Scientist: The target is an anti-sigma factor antagonist from Mycobacteriales, possibly just one domain of it, and the site is a mostly helical surface. The binder is a nanobody, numbered sequentially along the chain shown, as is the target.

Target sequence: MSVAENSTDSFRVDTELQNGAAILTVVGELDLATAPILQDAVDAVRGEATEALVVDLTGVEFLASAGMTVLVQSHQSVPDGVVFSVVATGAATARPLQLVGLDETFPIHASRQDALAATGDARRSDFA

Starting nanobody: EVQLVESGGGVVQPGGSLRLSCAASGFTISDYNLYWYRQAAGIERELIASIIFGEFLSYVDSVKGRFTISRDNSENTMYLQMNSLRAEDTGLYYCAAIPIDVSVPDDERRYWGQGTLVTVSS

Colleague: Every structure and change in binding discussed here comes from computation, not measurement.

Scientist: The first design has Ser58→Leu in CDR2 and Val102→Ile in CDR3. Ser58 has no lasting contact, while Val102 rests on the target's Pro96 and Leu99. What happens?

Colleague: Predicted affinity is higher, so this becomes the template, the best design so far, on which new mutations are made. Leu58 lies against the target's His75 and Gln76, Ile102 keeps only Leu99, and binder Phe56 leaves Gln76. Leucine's added nonpolar surface may explain the gain, but either mutation could contribute.

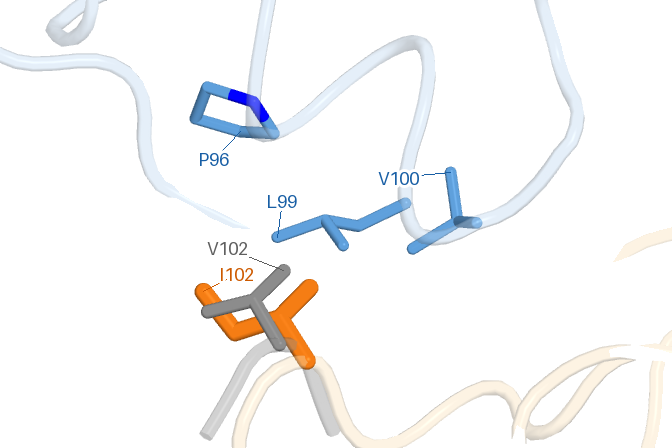
Val102→Ile beside target Pro96, Leu99 and Val100, with the old side chain gray, the new one orange and target residues blue. Each close-up shows one of several predicted models, with close polar atoms joined by dashes; a bond that most other predictions lack is treated as absent in the text.

Scientist: What about Phe56→Tyr with Arg110→Gln? Phe56, in CDR2, covers target Thr69, Val72 and Gln73, and Arg110, in CDR3, forms a salt bridge with target Glu104.

Colleague: The modelled interaction gets weaker. Tyr56 keeps those partners and adds a hydrogen bond to Gln73, but Gln110 hardly reaches Glu104. Losing the charge pair may outweigh the new bond.

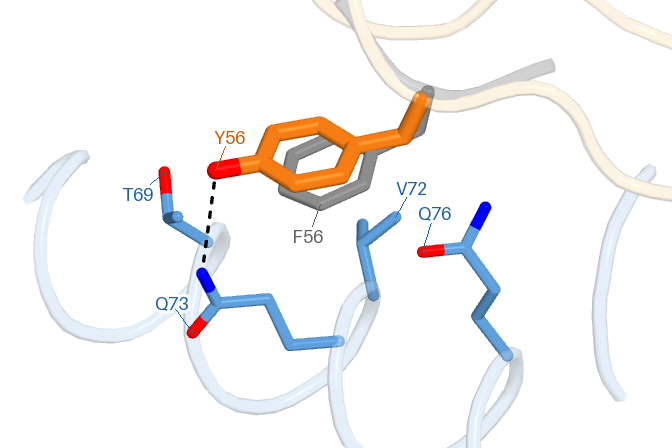
Phe56→Tyr with target Thr69, Val72, Gln73 and Gln76.

Scientist: And Glu55→Leu in CDR2 with Glu108→Arg in CDR3? Neither glutamate touches the target consistently.

Colleague: The pair is predicted to be helpful, and both join the template. Neither new residue makes a stable contact, so contacts don't explain it. A less negative binder may suit this acidic target.

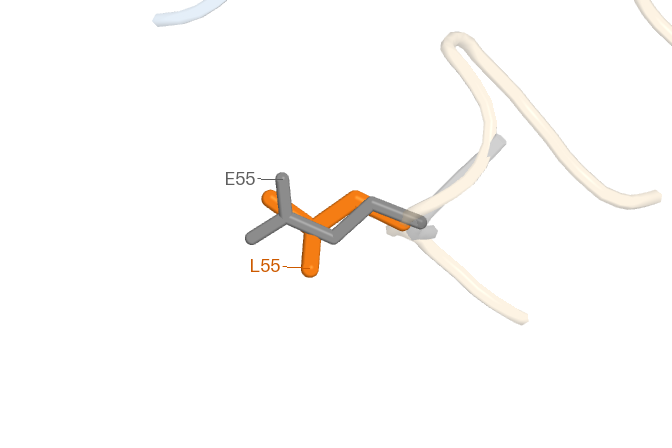
Glu55→Leu, with no target residue near enough to draw.

Scientist: Take Ile29→Leu in CDR1 with Ile102→Pro. Ile29 has no regular partner, and Ile102 leans on target Leu99.

Colleague: That design underperforms in silico. Leu29 stays out of contact, while Pro102 touches target Val100 as well as Leu99. Proline might strain CDR3, or Leu29 might disturb the binder's own packing.

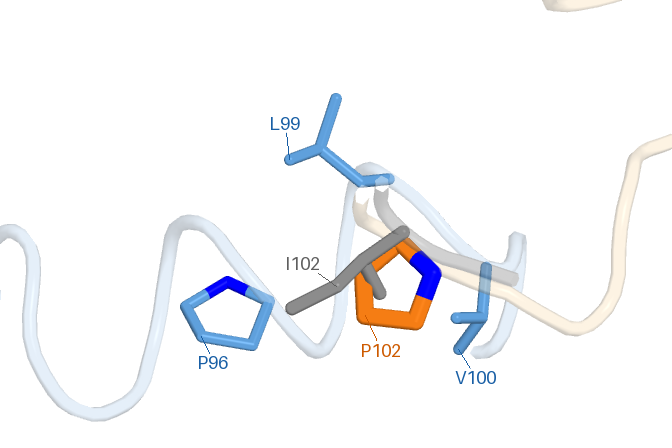
Ile102→Pro near target Pro96, Leu99 and Val100.

Scientist: How do Arg109→Val and Arg110→Lys fare in CDR3? Arg109 lies along target Leu99 and hydrogen-bonds to its backbone, and Arg110 pairs with target Glu104.

Colleague: Predicted affinity is much lower. Neither replacement holds on to the target. Valine is short and has no side-chain donor, and lysine, despite its charge, apparently cannot stand in for arginine's broad guanidinium group in this design.

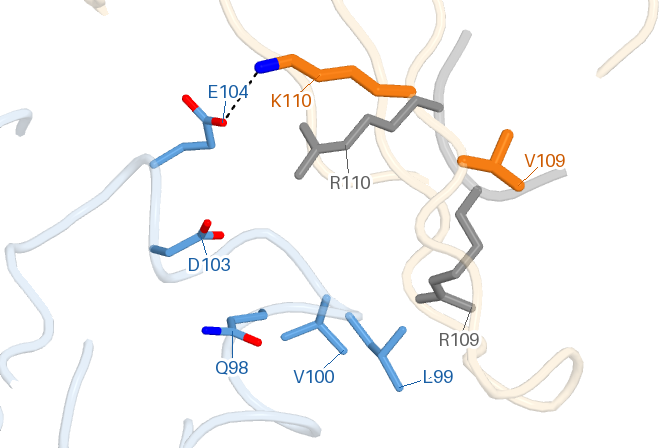
Arg109→Val and Arg110→Lys with target Gln98, Leu99 and Glu104.

Scientist: What of Leu58→Asn with Pro99→Ala? In this template Leu58 rests on target Gln76, and the binder's Pro99, in CDR3, only grazes target Leu99 and Val100.

Colleague: Together they are predicted to be harmless, with no real gain, so the template stays. Asn58 hydrogen-bonds to Gln76, and Ala99 remains peripheral. Binder Arg110 gains a hydrogen bond to the backbone of target Gln98, while binder Asp106 loses its salt bridge to target Arg95. The exchanges may cancel out.

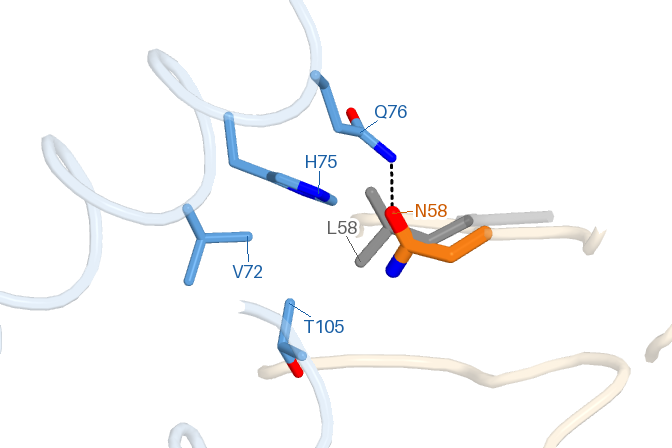
Leu58→Asn among target Val72, His75, Gln76 and Thr105.

Scientist: Consider Phe53→Tyr and Phe56→Asn in CDR2. Phe53 sits against target Met68, Thr69, Val72 and Leu102, and Phe56 against Thr69, Val72 and Gln73.

Colleague: The predicted effect is strongly negative. Tyr53 touches target Ser65 and Met68 instead, and Asn56 retains only Val72. This largely nonpolar patch probably accommodates a hydroxyl or a small amide poorly, though the blame can't be divided.

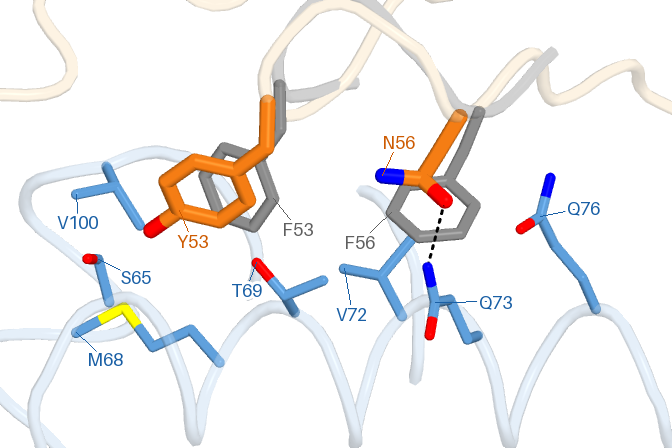
Phe53→Tyr and Phe56→Asn with target Ser65, Met68, Thr69, Val72 and Gln73.

Scientist: And Pro99→Ala alone, where the proline just brushes target Leu99 and Val100?

Colleague: It outperforms the template in silico and is carried forward. Ala99 still scarcely meets the target. Binder Arg110 again bonds to target Gln98's backbone, while binder Leu47 and Asp106 lose target Glu104 and Arg95, respectively. Removing proline's constraint may let the loop settle differently. The result also suggests that Leu58→Asn cancels this benefit when the two are combined.

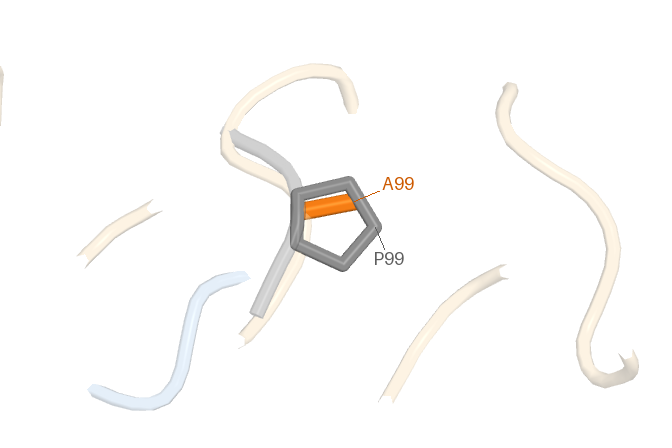
Pro99→Ala, with no target residue close enough to show.

Scientist: What happens with Leu58→Ile and Arg109→Lys? Leu58 contacts target His75 and Gln76, and Arg109 has its packing and backbone bond with target Leu99.

Colleague: Predicted affinity is lower. Ile58 keeps only Gln76. Lys109 still touches Leu99, but lacks the hydrogen bond and sits near the target's positive Arg95. Elsewhere, binder Leu47 regains target Glu104, and binder Phe53 loses target Val100. Charge repulsion, the missing bond and thinner packing could all contribute.

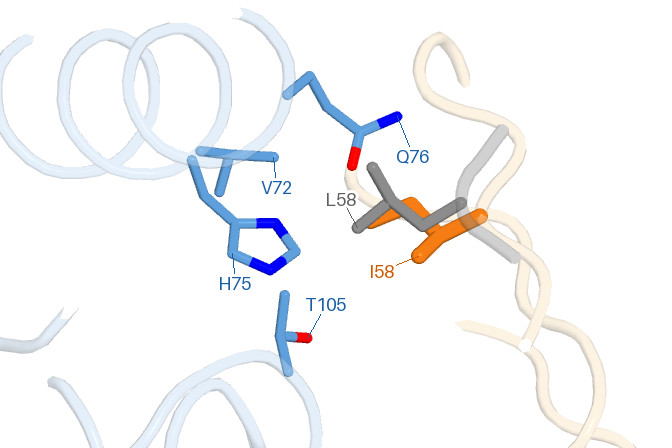
Leu58→Ile beside target Val72, His75, Gln76 and Thr105.

Scientist: How about Phe56→Met with Ile98→Trp? Phe56 spans target Thr69, Val72 and Gln73, and Ile98, in CDR3, meets target Val100 and Gly101.

Colleague: The modelled interaction gets far weaker. Trp98 extends to target Glu104, but Met56 drops Gln73. Binder Phe53 loses target Val72 and Val100, and binder Leu58 trades target His75 for Val72. The bulky indole or the missing phenyl ring may unseat the neighbouring side chains.

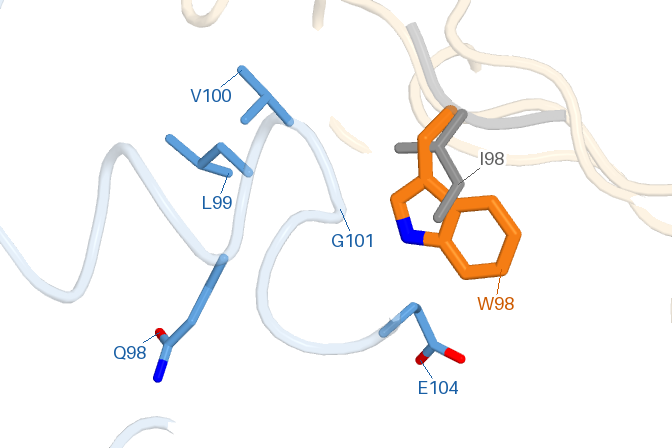
Ile98→Trp with target Val100, Gly101 and Glu104.

Scientist: Then Ile52→Met with Phe53→Ser, both in CDR2? Ile52 touches target Val72, and Phe53 now nestles among target Met68, Val72, Val100 and Leu102.

Colleague: This is predicted to be very harmful. No reliable bound arrangement emerges, so new contacts can't be read. Serine would plausibly leave the ring's hydrophobic site empty, though Met52 may add to the damage.

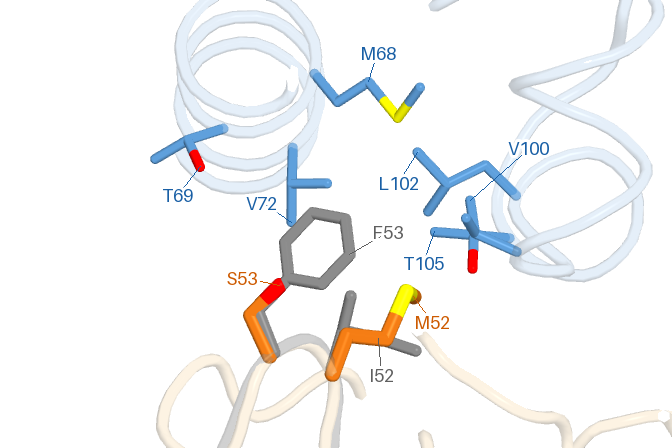
Phe53→Ser and Ile52→Met laid onto the earlier design's pose, with target Met68, Val72, Val100 and Leu102.

Scientist: What does Arg109→Tyr do by itself, given the arginine's packing and backbone bond at target Leu99?

Colleague: It underperforms badly in silico, and the binder's placement becomes uncertain. A rigid, neutral ring probably can't reproduce arginine's flexible reach and hydrogen bonding.

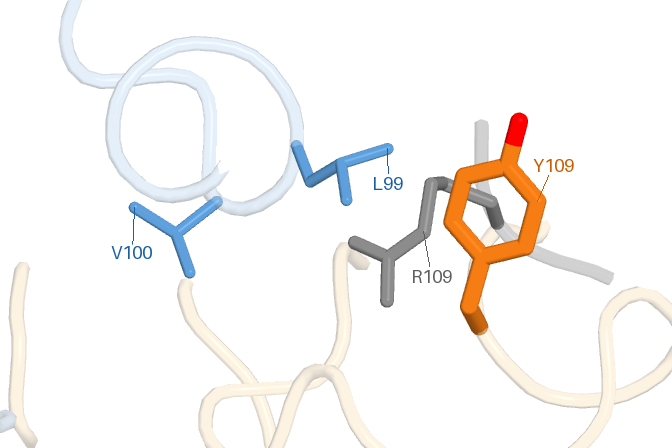
Arg109→Tyr near target Leu99 and Val100.

Scientist: And Phe56→Ile, replacing the ring over target Thr69, Val72 and Gln73?

Colleague: The predicted effect is negative. Ile56 keeps Val72 and Gln73 but misses Thr69, and binder Phe53 loses Val72. Being hydrophobic seems insufficient here; the ring's breadth likely matters too.

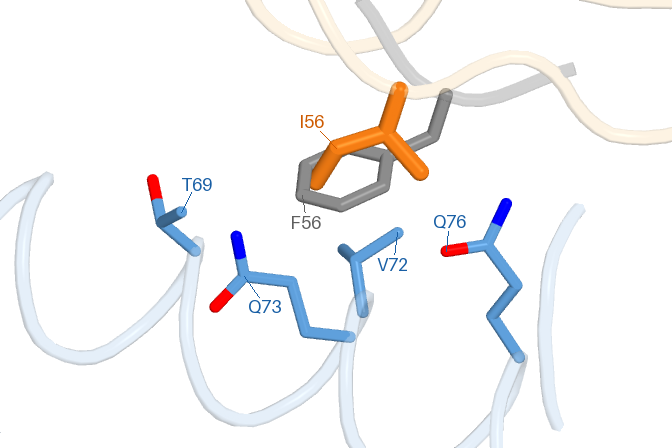
Phe56→Ile beside target Thr69, Val72, Gln73 and Gln76.

Scientist: Suppose Asn33→Ser in CDR1 accompanies Arg109→Val. Asn33 hydrogen-bonds to the backbone of target Val100, and Arg109 to that of Leu99, which it also lies against.

Colleague: Predicted affinity is far lower, and the complex is too uncertain to assign contacts. The shorter side chains may forfeit both backbone bonds. Since other designs lacking Arg109 also suffer, this says little about Ser33 itself.

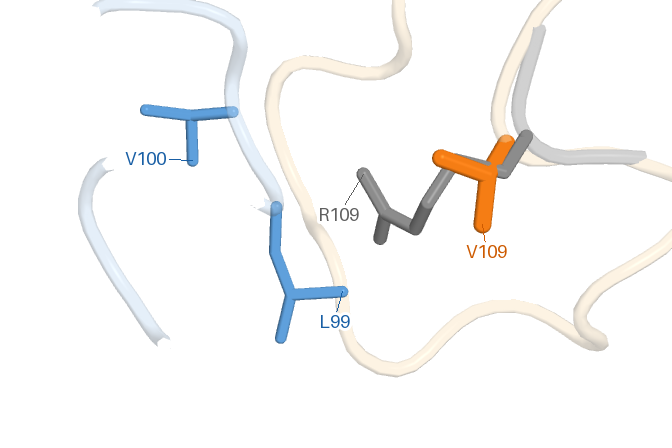
Arg109→Val laid onto the earlier design's pose, with target Leu99 and Val100.

Scientist: What about Phe53→Val with Leu58→His? Phe53 contacts target Met68, Val72, Val100 and Leu102, and Leu58 contacts target His75 and Gln76.

Colleague: The modelled interaction gets much weaker, with no trustworthy docking geometry. Valine may be too small to span the ring's site, and histidine is more polar than leucine, but their effects aren't separated.

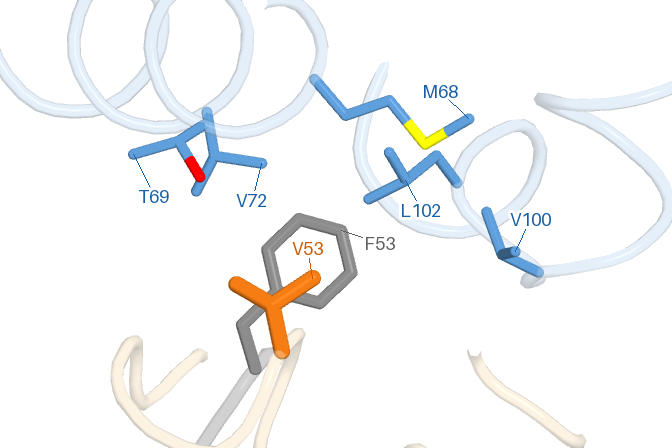
Phe53→Val among target Met68, Val72, Val100 and Leu102.

Scientist: How do Phe56→Thr and Leu57→His fare in CDR2? Phe56 covers target Thr69, Val72 and Gln73, and Leu57's backbone hydrogen-bonds to target Gln76.

Colleague: They are predicted to be severely harmful. Thr56 touches Val72 and Gln76, His57 only skims Gln76, and binder Phe53 loses target Val100. Because the lost hydrogen bond uses the binder's main chain, this stretch of CDR2 has probably shifted.

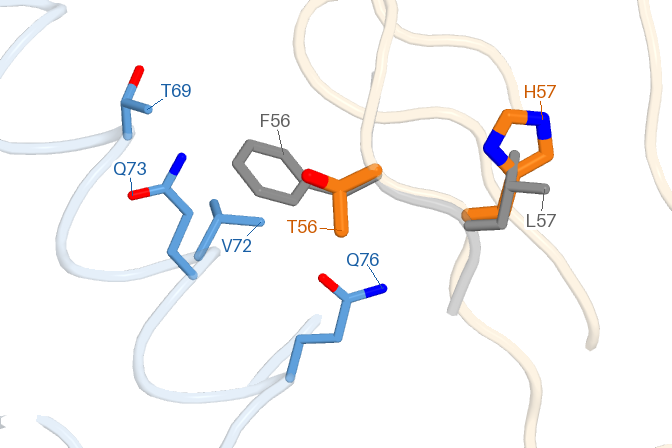
Phe56→Thr and Leu57→His with target Thr69, Val72, Gln73 and Gln76.

Scientist: And Arg109→Met, where the arginine both presses on target Leu99 and bonds to its backbone?

Colleague: Predicted affinity is much lower. Met109 preserves the packing without the hydrogen bond, and binder Leu58 loses target His75. A long nonpolar chain apparently isn't enough without the guanidinium tip.

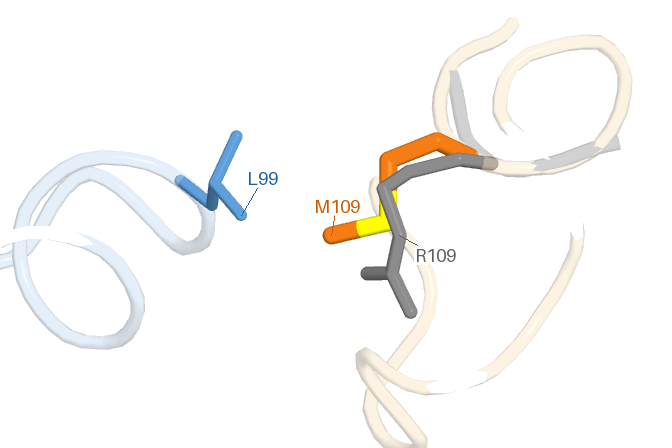
Arg109→Met beside target Leu99, with the old binder laid onto the new pose.

Scientist: Which design is best overall?

Colleague: The template carrying Glu55→Leu, Ser58→Leu, Pro99→Ala, Val102→Ile and Glu108→Arg. Its predicted affinity is far higher than the starting nanobody's, and its interface is modelled with confidence.

Its sequence: EVQLVESGGGVVQPGGSLRLSCAASGFTISDYNLYWYRQAAGIERELIASIIFGLFLLYVDSVKGRFTISRDNSENTMYLQMNSLRAEDTGLYYCAAIAIDISVPDDRRRYWGQGTLVTVSS

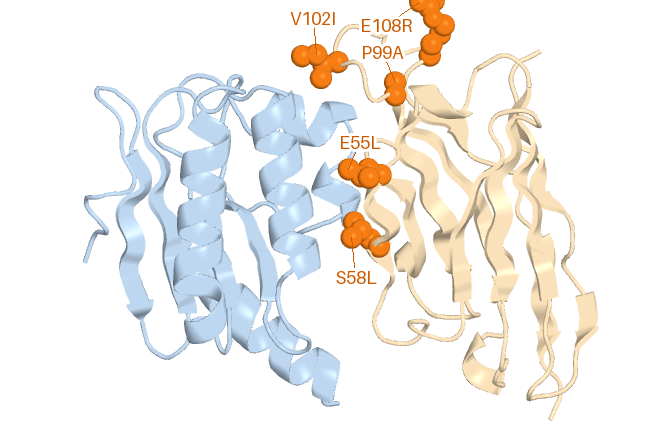
The whole final complex, with the target pale blue, the binder pale orange and side chains that differ from the start as orange spheres.

Scientist: So what does this target want from a binder?

Colleague: In CDR2, the predictions favor phenylalanine at 53 for the target's Met68, Val72, Val100 and Leu102, another at 56 across target Thr69, Val72 and Gln73, and leucine at 58 against target His75 and Gln76. In CDR3, they favor arginine at 109 for target Leu99 and its backbone. Arginine at 110, which ends up bonded to target Gln98's backbone, and isoleucine at 98 also look worth keeping, though neither is varied alone. The best design also has hydrogen bonds from binder Asn33, Tyr35, Tyr37 and Leu57 to target Val100, Gly101, Glu104 and Gln76, respectively.

Around that core, the predictions favor alanine over proline at binder position 99 and, more tentatively, less negative charge. They argue against smaller or more polar replacements for the two phenylalanines, and against giving up Arg109, even for a side chain that keeps its packing.